User: The target is gluconokinase from Hyphomicrobiales: MKQAIIVMGVSGCGKSTVGEELAEQLGVPFMEGDKLHPQSNVDKMAAGQPLNDDDRWPWLDLVGAELHKGYEADGIVVSCSALKKTYRDRLRDACGGPLAFVYLEGSEALLTERMGARTGHFMPLSLLQTQLATLEVPTGEPGVVTVSIAATPEEITENALKGLTAL

The starting nanobody, numbered sequentially, is: QVQLAESGGGLVQPGGSLRLSCSASGGHSGFDATGWYRQAPGKQRELVASIFDFEGYFTNYADSVKGRFTISRDNVEKRVYLEMNNLKPEDTAVYYCNALAMDKDYWGQGTQVTVSS

The predicted pose of the binder on its target:
């Protein structure tokens, strides 16, 4: 079945891990949406400066173009945070066909526990809280599969596949 | 499976500079966080610097290296670097690349950095 799929969520939720596994099981390419940023955005992020929406529109158009190409071919999985509905709507318009979103849902407590307790990597709570505050939860929007990250990566991928089939 | 490989270690005089590089192969290409740890003889492994895969790239440094070390990431070459300037004998250690993907940690084999006059 040909599908264009976004795996979305806040940083630390496992978008690339789940996205790569999902793409492998579906037999389609996987692409990291963050790698499609124009050089100006890359330079801005490397300097520690936040992106605004004007910075994001050209990037989202590039992501949408890749989704369109994949939809017309055999399918594609793309990781993209896609935190606001207006970003998701732009991606839906650009895809040119049905676009599914796998939303990886995790509580602040779970994300903090996984990132902070296990590896010694420090991610300030304020950074996670900013992303969670930016997130406009997509549950109930067309083509959205919500999957809890309170599971192993293999279980998360299996649940994503089941949800995608039920669409 | 994911494998991390470090390079760029060596012997350097106090005040010198080195650039460590870390690359990933064999599996997943994206990580939630990457960083550098070090372990000196007889001491516990400690975090040196980390970079979170976050919009705007968040970096964190150990107090002992702030202002001297810089972590960076090259998304095109899929590499993480540690620029080490004004090196001191206290920086002598094995430096390990680390990457975090969901509930798994990946570690490199380590590269020796020796700062000696």
């Amino acid at each position: 079945m040909k599908q264009a799929i976004i795996v979305m969520g806040v940083s630390g939720c496992g978008k690339s891990t789940v996205g790569e596994e999902l793409a492998e099981q579906l037999g389609v390419p996987f692409m990291e949406g963050d790698k499609l940023h124009p050089q100006s955005n890359v330079d801005k992020m490397a300097a520690g400066q936040p992106l605004n929406d004007d910075d994001r529109w050209p990037w989202l158009d590039l992501v949408g173009a890749e989704l369109h190409k994949g939809y017309e071919a055999d399918g594609i999985v793309v990781s993209c945070s896609a935190l606001k509905k207006t970003y998701r709507d732009r991606l839906r318009d650009a895809c040119g066909g049905p676009l599914a979103f796998v939303y990886l849902e995790g509580s602040e407590a779970l994300l903090t526990e996984r990132m902070g307790a296990r590896t010694g990597h420090f991610m300030p709570l304020s950074l996670l809280q900013t992303q969670l505050a930016t997130l406009e939860v997509p549950t109930g929007e067309p083509g959205v599969v919500t999957v809890s990250i309170a599971a192993t990566p293999e279980e998360i991928t299996e649940n994503a596949l089941k949800g995608l089939t039920a669409l | 499976q994911v494998q991390l490989a470090e390079s760029g270690g060596g012997l350097v005089q106090p005040g010198g500079s080195l650039r460590l590089s870390c690359s990933a192969s064999g599996g997943h290409s994206g990580f939630d966080a990457t960083g550098w740890y070090r372990q000196a003889p007889g001491k516990q492994r400690e975090l040196v610097a980390s970079i979170f895969d976050f919009e705007g790239y968040f970096t964190n440094y150990a107090d002992s290296v702030k202002g001297r070390f810089t972590i960076s990431r090259d998304n095109v070459e899929k590499r993480v670097y540690l620029e080490m300037n004004n090196l001191k004998p206290e920086d002598t250690a094995v430096y390990y690349c680390n990457a975090l993907a969901m509930d798994k940690d990946y570690w490199g084999q380590g590269t020796q950095v020796t700062v000696s006059s």

Advisor: All structures and outcomes here are predicted, not measured, so real binding may differ.

User: Binder D32 in CDR1 rests against target G12 and M115. What does D32→R do?

Advisor: It is predicted to bind far more weakly, and the starting design remains the incumbent. No reliable pose emerges; a long, positive side chain may not fit beside the G12 loop.

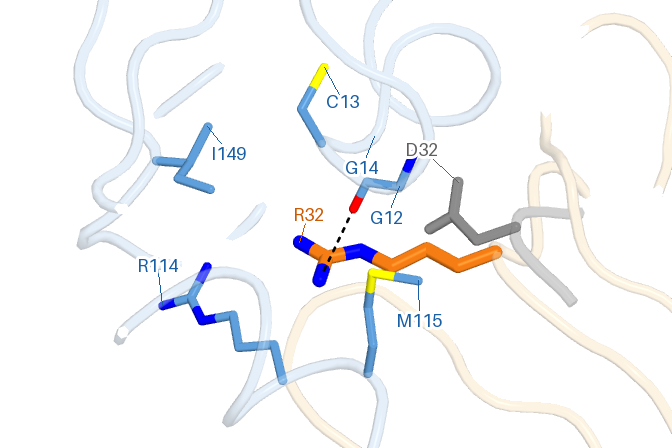
D32→R near target G12 and M115, with the old side chain gray, the new orange and target residues blue. The close-ups each come from a single predicted structure, whose polar contacts are dashed; the text counts only contacts that most of the models share.

User: In CDR2, F58 touches target P124 and L127; in CDR3, M102 touches target G14, T17 and P153. What about F58→Y with M102→L?

Advisor: Predicted binding is about the same, so the incumbent stays. Y58 keeps the same partners, as does L102, which adds packing and a backbone hydrogen bond with target R114. Both conservative swaps seem tolerated.

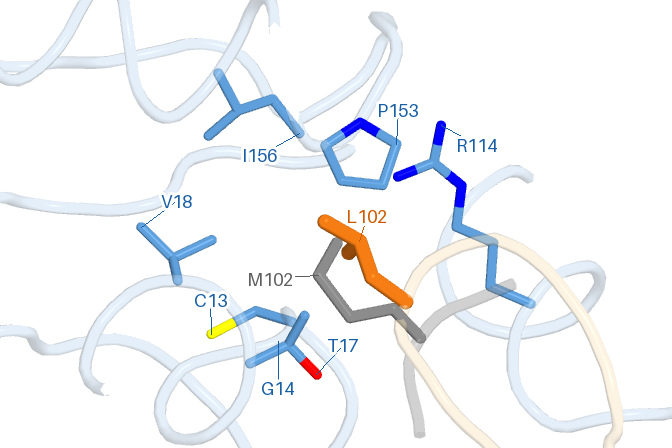
M102→L among target G14, T17, R114 and P153.

User: Suppose M102→L comes with A33→V, where the CDR1 alanine only grazes target M115 and H121?

Advisor: The modelled interface improves, and both mutations enter the incumbent. V33 sits against M115 and H121, and L102 adds target I156 to methionine's partners, although binder D32 and L100 leave M115. Fuller hydrophobic packing probably helps, but neither mutation is isolated.

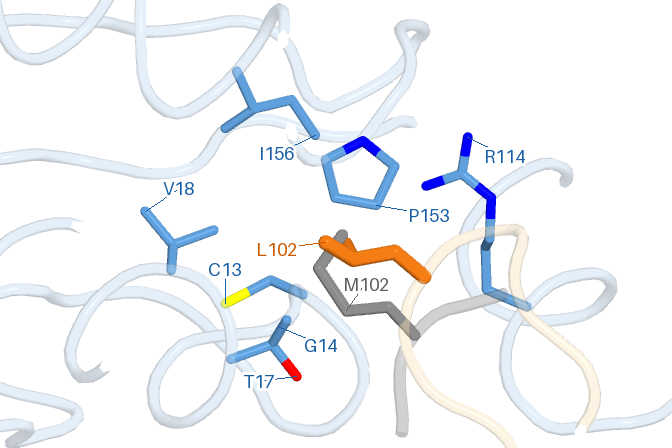
M102→L beside target T17, P153 and I156.

User: F52 in CDR2 lies on target M115, H121, F122 and M123, and L102 on target G14, T17, P153 and I156. How do F52→A and L102→A fare?

Advisor: They bring a large predicted loss and are dropped. The model cannot place the binder with confidence, plausibly because alanines leave two hydrophobic patches unfilled.

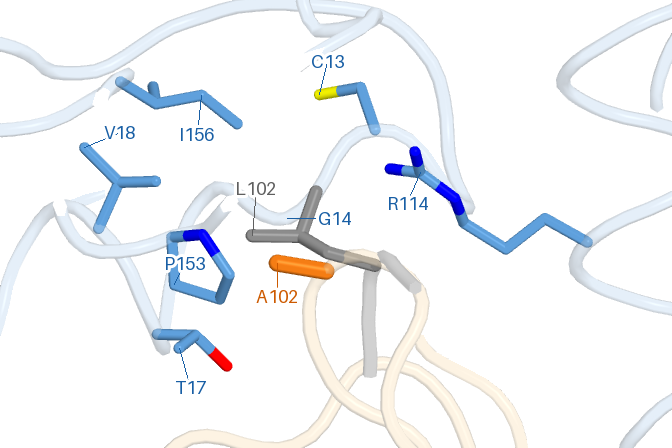
L102→A near target G14, T17, P153 and I156.

User: And F52→W at that same patch, with D32→L where aspartate touches target G12?

Advisor: The modelled interface deteriorates sharply, so neither is kept. L32 still touches G12. W52 gains target P124 and a hydrogen bond to the F122 backbone but leaves H121, while CDR1 loses contacts with target E20 and M115. Either the bulkier ring or the missing carboxylate could be shifting the loops.

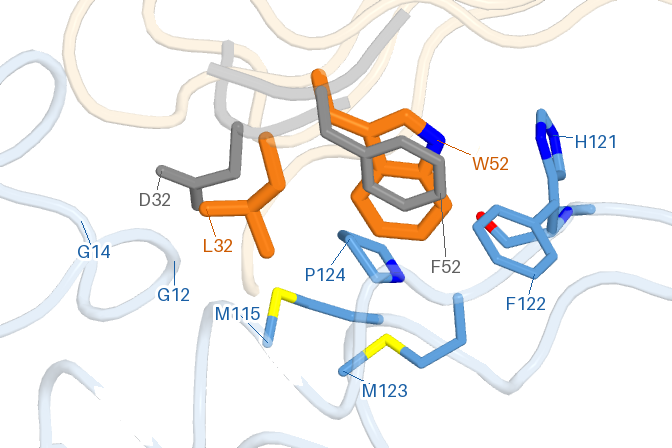
F52→W and D32→L near target G12, M115, H121 and F122.

User: L102 covers the patch around target P153, while D103 only skims target R114, R118 and A151 to P153. What happens with L102→E and D103→N?

Advisor: This design is predicted to bind much more weakly and is discarded. It has no dependable pose. A charge on that largely nonpolar patch is a likely cost, though N103 may contribute.

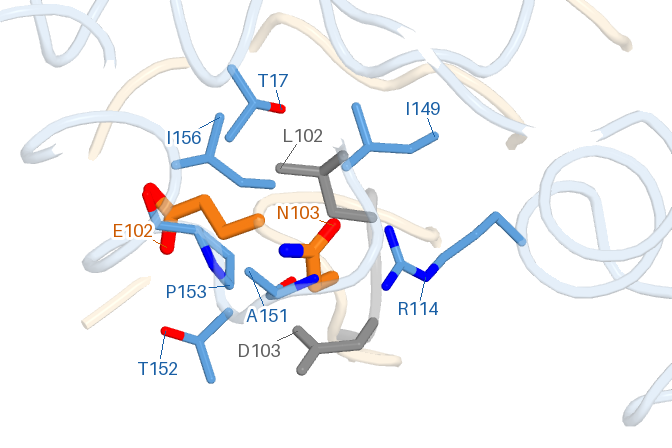
L102→E and D103→N, overlaid on the earlier pose, near target T17, R114, P153 and I156.

User: E55 in CDR2 touches target M45 and L51 and forms a salt bridge with target R56. What if E55→L accompanies D103→H at that lightly touching position?

Advisor: The predicted loss is large, and the incumbent stands. With no trustworthy pose, the cause is unclear: two negative charges near target arginines disappear together.

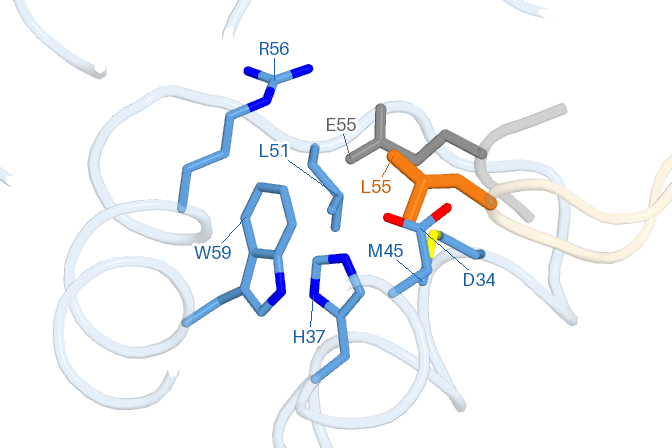
E55→L near target M45, L51 and R56.

User: How about E55→P instead, plus S29→T in CDR1, where serine's backbone hydrogen-bonds to target E20?

Advisor: The pair is predicted to bind more tightly and joins the incumbent. T29 bonds to E20 through both backbone and side chain. P55 keeps M45 but gives up L51 and R56, so that salt bridge appears dispensable. Binder D53 now pairs with target K35 and escapes the like charge of target D34. Proline may favor a useful loop shape, though threonine could share the credit.

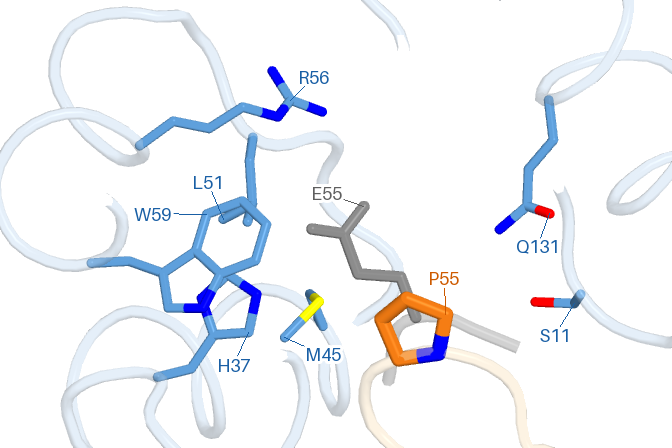
E55→P near target M45, L51 and R56.

User: P55 rests on target M45, which G56 just brushes. What do P55→V and G56→D give?

Advisor: A steep predicted loss, so both are left behind. V55 touches target D34 and M45, D56 adds little, and binder F52 and F54 lose target P124. Replacing proline and glycine may reshape the CDR2 turn.

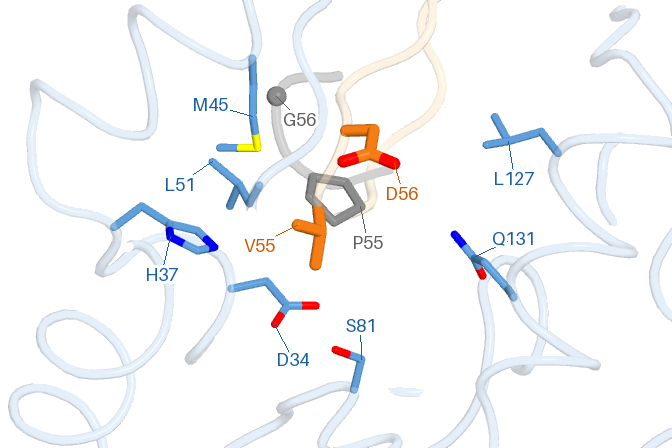
P55→V and G56→D near target D34 and M45.

User: T29 hydrogen-bonds to target E20, and L100 in CDR3 leans on target R118. What about T29→E with L100→I?

Advisor: The modelled interface deteriorates, and the incumbent holds. E29 retains only the backbone bond, and I100 moves to target T119. Trading a hydroxyl for a negative charge beside E20 looks unfavorable, but isoleucine's different branching may matter too.

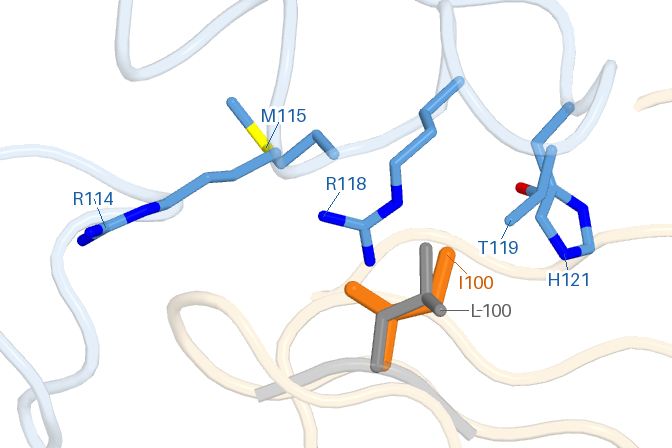
L100→I near target R118 and T119.

User: With T29 bonded to target E20 and V33 against target M115, what follows from reverting both, T29→S and V33→A?

Advisor: Binding is predicted to weaken, so T29 and V33 stay. Serine preserves the bonds to E20, whereas alanine has no consistent target contact. That points to lost packing at 33, without isolating it.

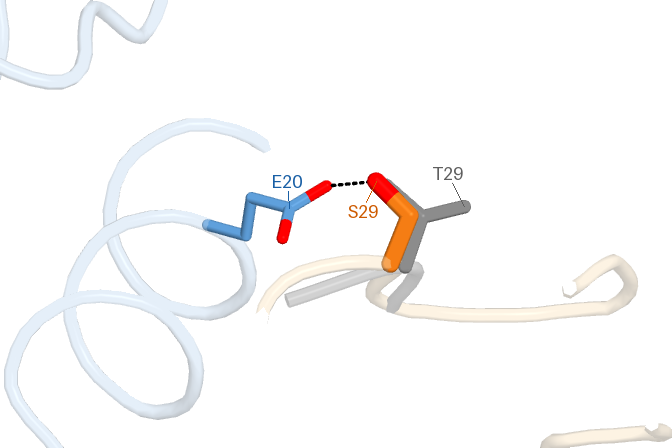
T29→S beside target E20.

User: D53 in CDR2 forms a salt bridge with target K35, and G56 hardly reaches target M45. How do D53→N and G56→V compare?

Advisor: They give a predicted loss and are not adopted. N53 offers K35 a neutral hydrogen bond, and V56 meets target M45 and A46. CDR1 also shifts, losing bonds to target E20 and G14 as binder H28 reaches target E21 and E24. The added packing apparently cannot offset these changes.

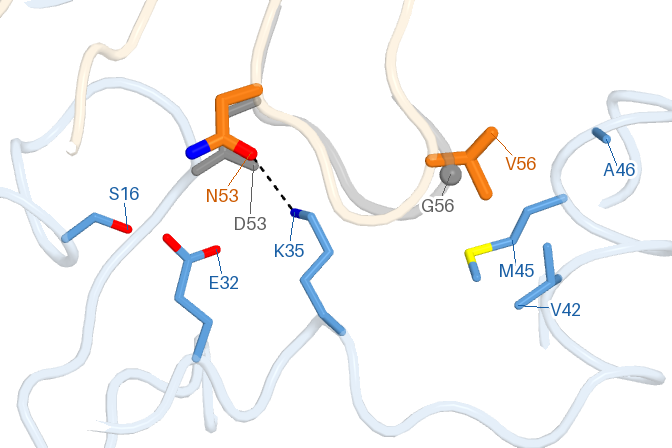
D53→N and G56→V near target K35, M45 and A46.

User: F31 in CDR1 lightly touches target T17, and D103 skims target R114 and A151 to P153. What of F31→V with D103→A?

Advisor: Predicted binding is far weaker, and the incumbent is unchanged. No convincing pose is found, which such slight contacts do not explain. Either residue might support its loop's shape.

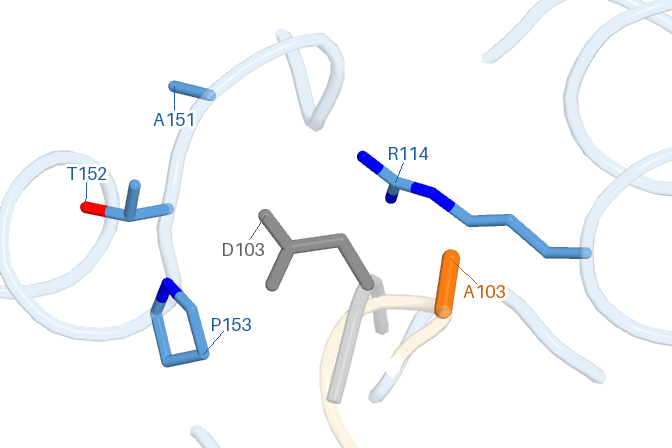
D103→A, overlaid on the earlier pose, near target R114, A151, T152 and P153.

User: L102 now nestles among target G14, T17, I149, P153 and I156. What does L102→W do alone?

Advisor: The modelled interface deteriorates greatly, so leucine stays. Tryptophan gains target C13, R114 and hydrogen bonds to R118 and A151, but loses T17. Binder D32 lets go of target G12 and G14, suggesting that the ring is large enough to displace other contacts.

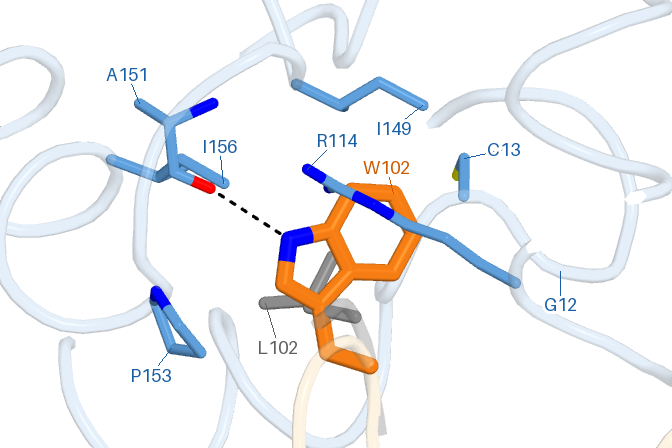
L102→W among target C13, R114, I149, P153 and I156.

User: And L102→N in the same pocket?

Advisor: It is predicted to bind far more weakly and is set aside. Asparagine keeps only target P153, and CDR1 loses hydrogen bonds to target E20 and G14. The pocket seems to need a medium-sized hydrophobic side chain.

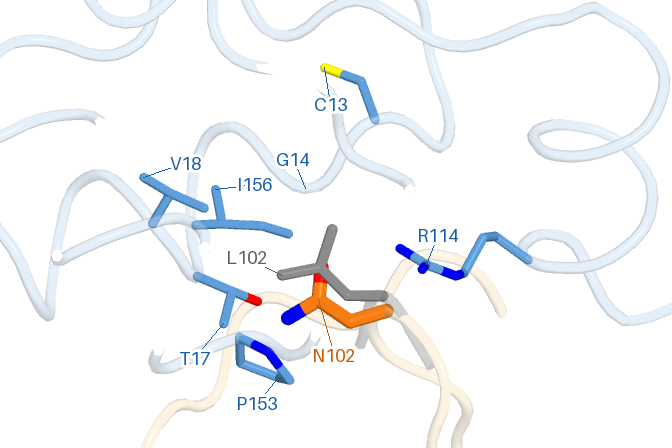
L102→N near target G14, T17, P153 and I156.

User: Binder D32 touches target G12 and hydrogen-bonds to the target's G14 backbone. What about D32→I?

Advisor: A large predicted loss leaves aspartate in place. Isoleucine contacts target G12 and M115 but cannot make that bond, and binder D53 loses its bridge to target K35. A small carboxylate probably suits this glycine-rich loop's backbone amides, consistent with the arginine and leucine designs.

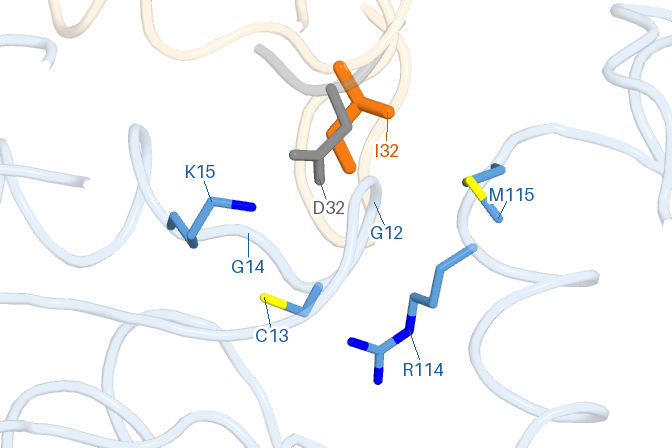
D32→I near target G12, G14 and M115.

User: D105 in CDR3 lies against target R118 and forms a salt bridge with it. What does D105→E change?

Advisor: The modelled interface improves, and E105 enters the incumbent. Glutamate itself has no lasting target contact. Elsewhere, binder D53, F54 and L100 gain target S11, Q131 and M115 respectively, while P55 leaves target M45. The binder may settle differently, but the contacts do not clearly explain the gain.

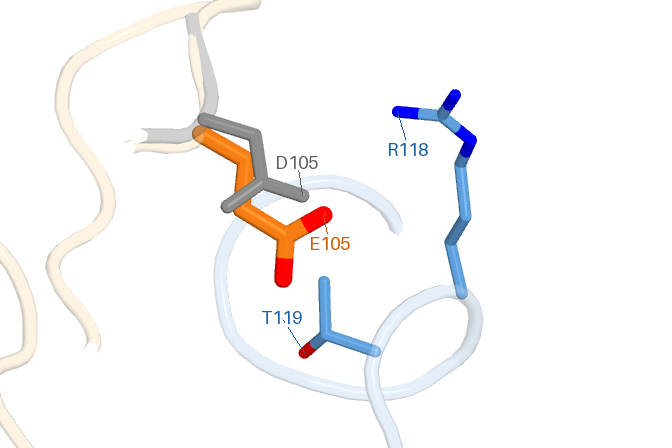
D105→E near target R118 and T119.

User: Which design is best overall?

Advisor: The one carrying S29→T, A33→V, E55→P, M102→L and D105→E. It has a confidently modelled interface and is predicted to bind far more tightly than the start: QVQLAESGGGLVQPGGSLRLSCSASGGHTGFDVTGWYRQAPGKQRELVASIFDFPGYFTNYADSVKGRFTISRDNVEKRVYLEMNNLKPEDTAVYYCNALALDKEYWGQGTQVTVSS

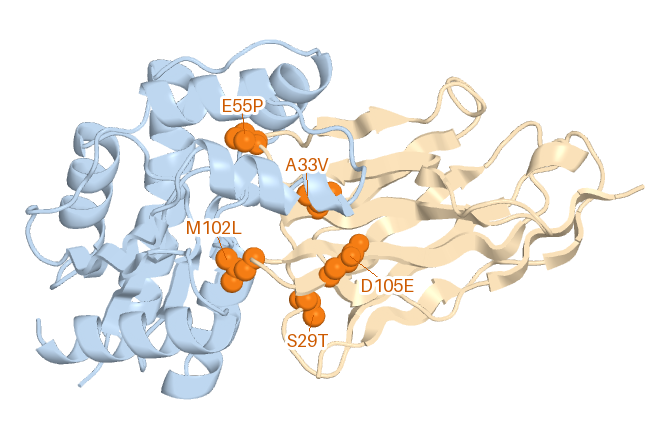
The final complex, with the target pale blue, the binder pale orange and side chains that differ from the start as orange spheres.

User: What does this target want from a binder?

Advisor: The predictions favor hydrophobic packing in two regions. Binder V33, F52, F54, F58 and L100 cover the surface formed by target M115, H121 to P124 and L127, with aromatic rings from CDR2 and aliphatic side chains from the other loops. A medium-sized hydrophobic residue at binder 102, here leucine, fills the pocket at target T17, I149, P153 and I156.

Around these, they favor aspartate at binder 32 for the target's G14 backbone, a hydroxyl at 29 for target E20, and aspartate at 53 for target K35. Binder S50 and N98 hydrogen-bond to target H121, though neither is varied. Proline and glycine at binder 55 and 56 and glutamate at 105 are also favored, despite little direct contact.

The predictions argue against bulky or polar residues at 102 and positive or hydrophobic ones at 32. Replacing F31, F52 or D103 also looks risky, though that evidence comes only from paired mutations.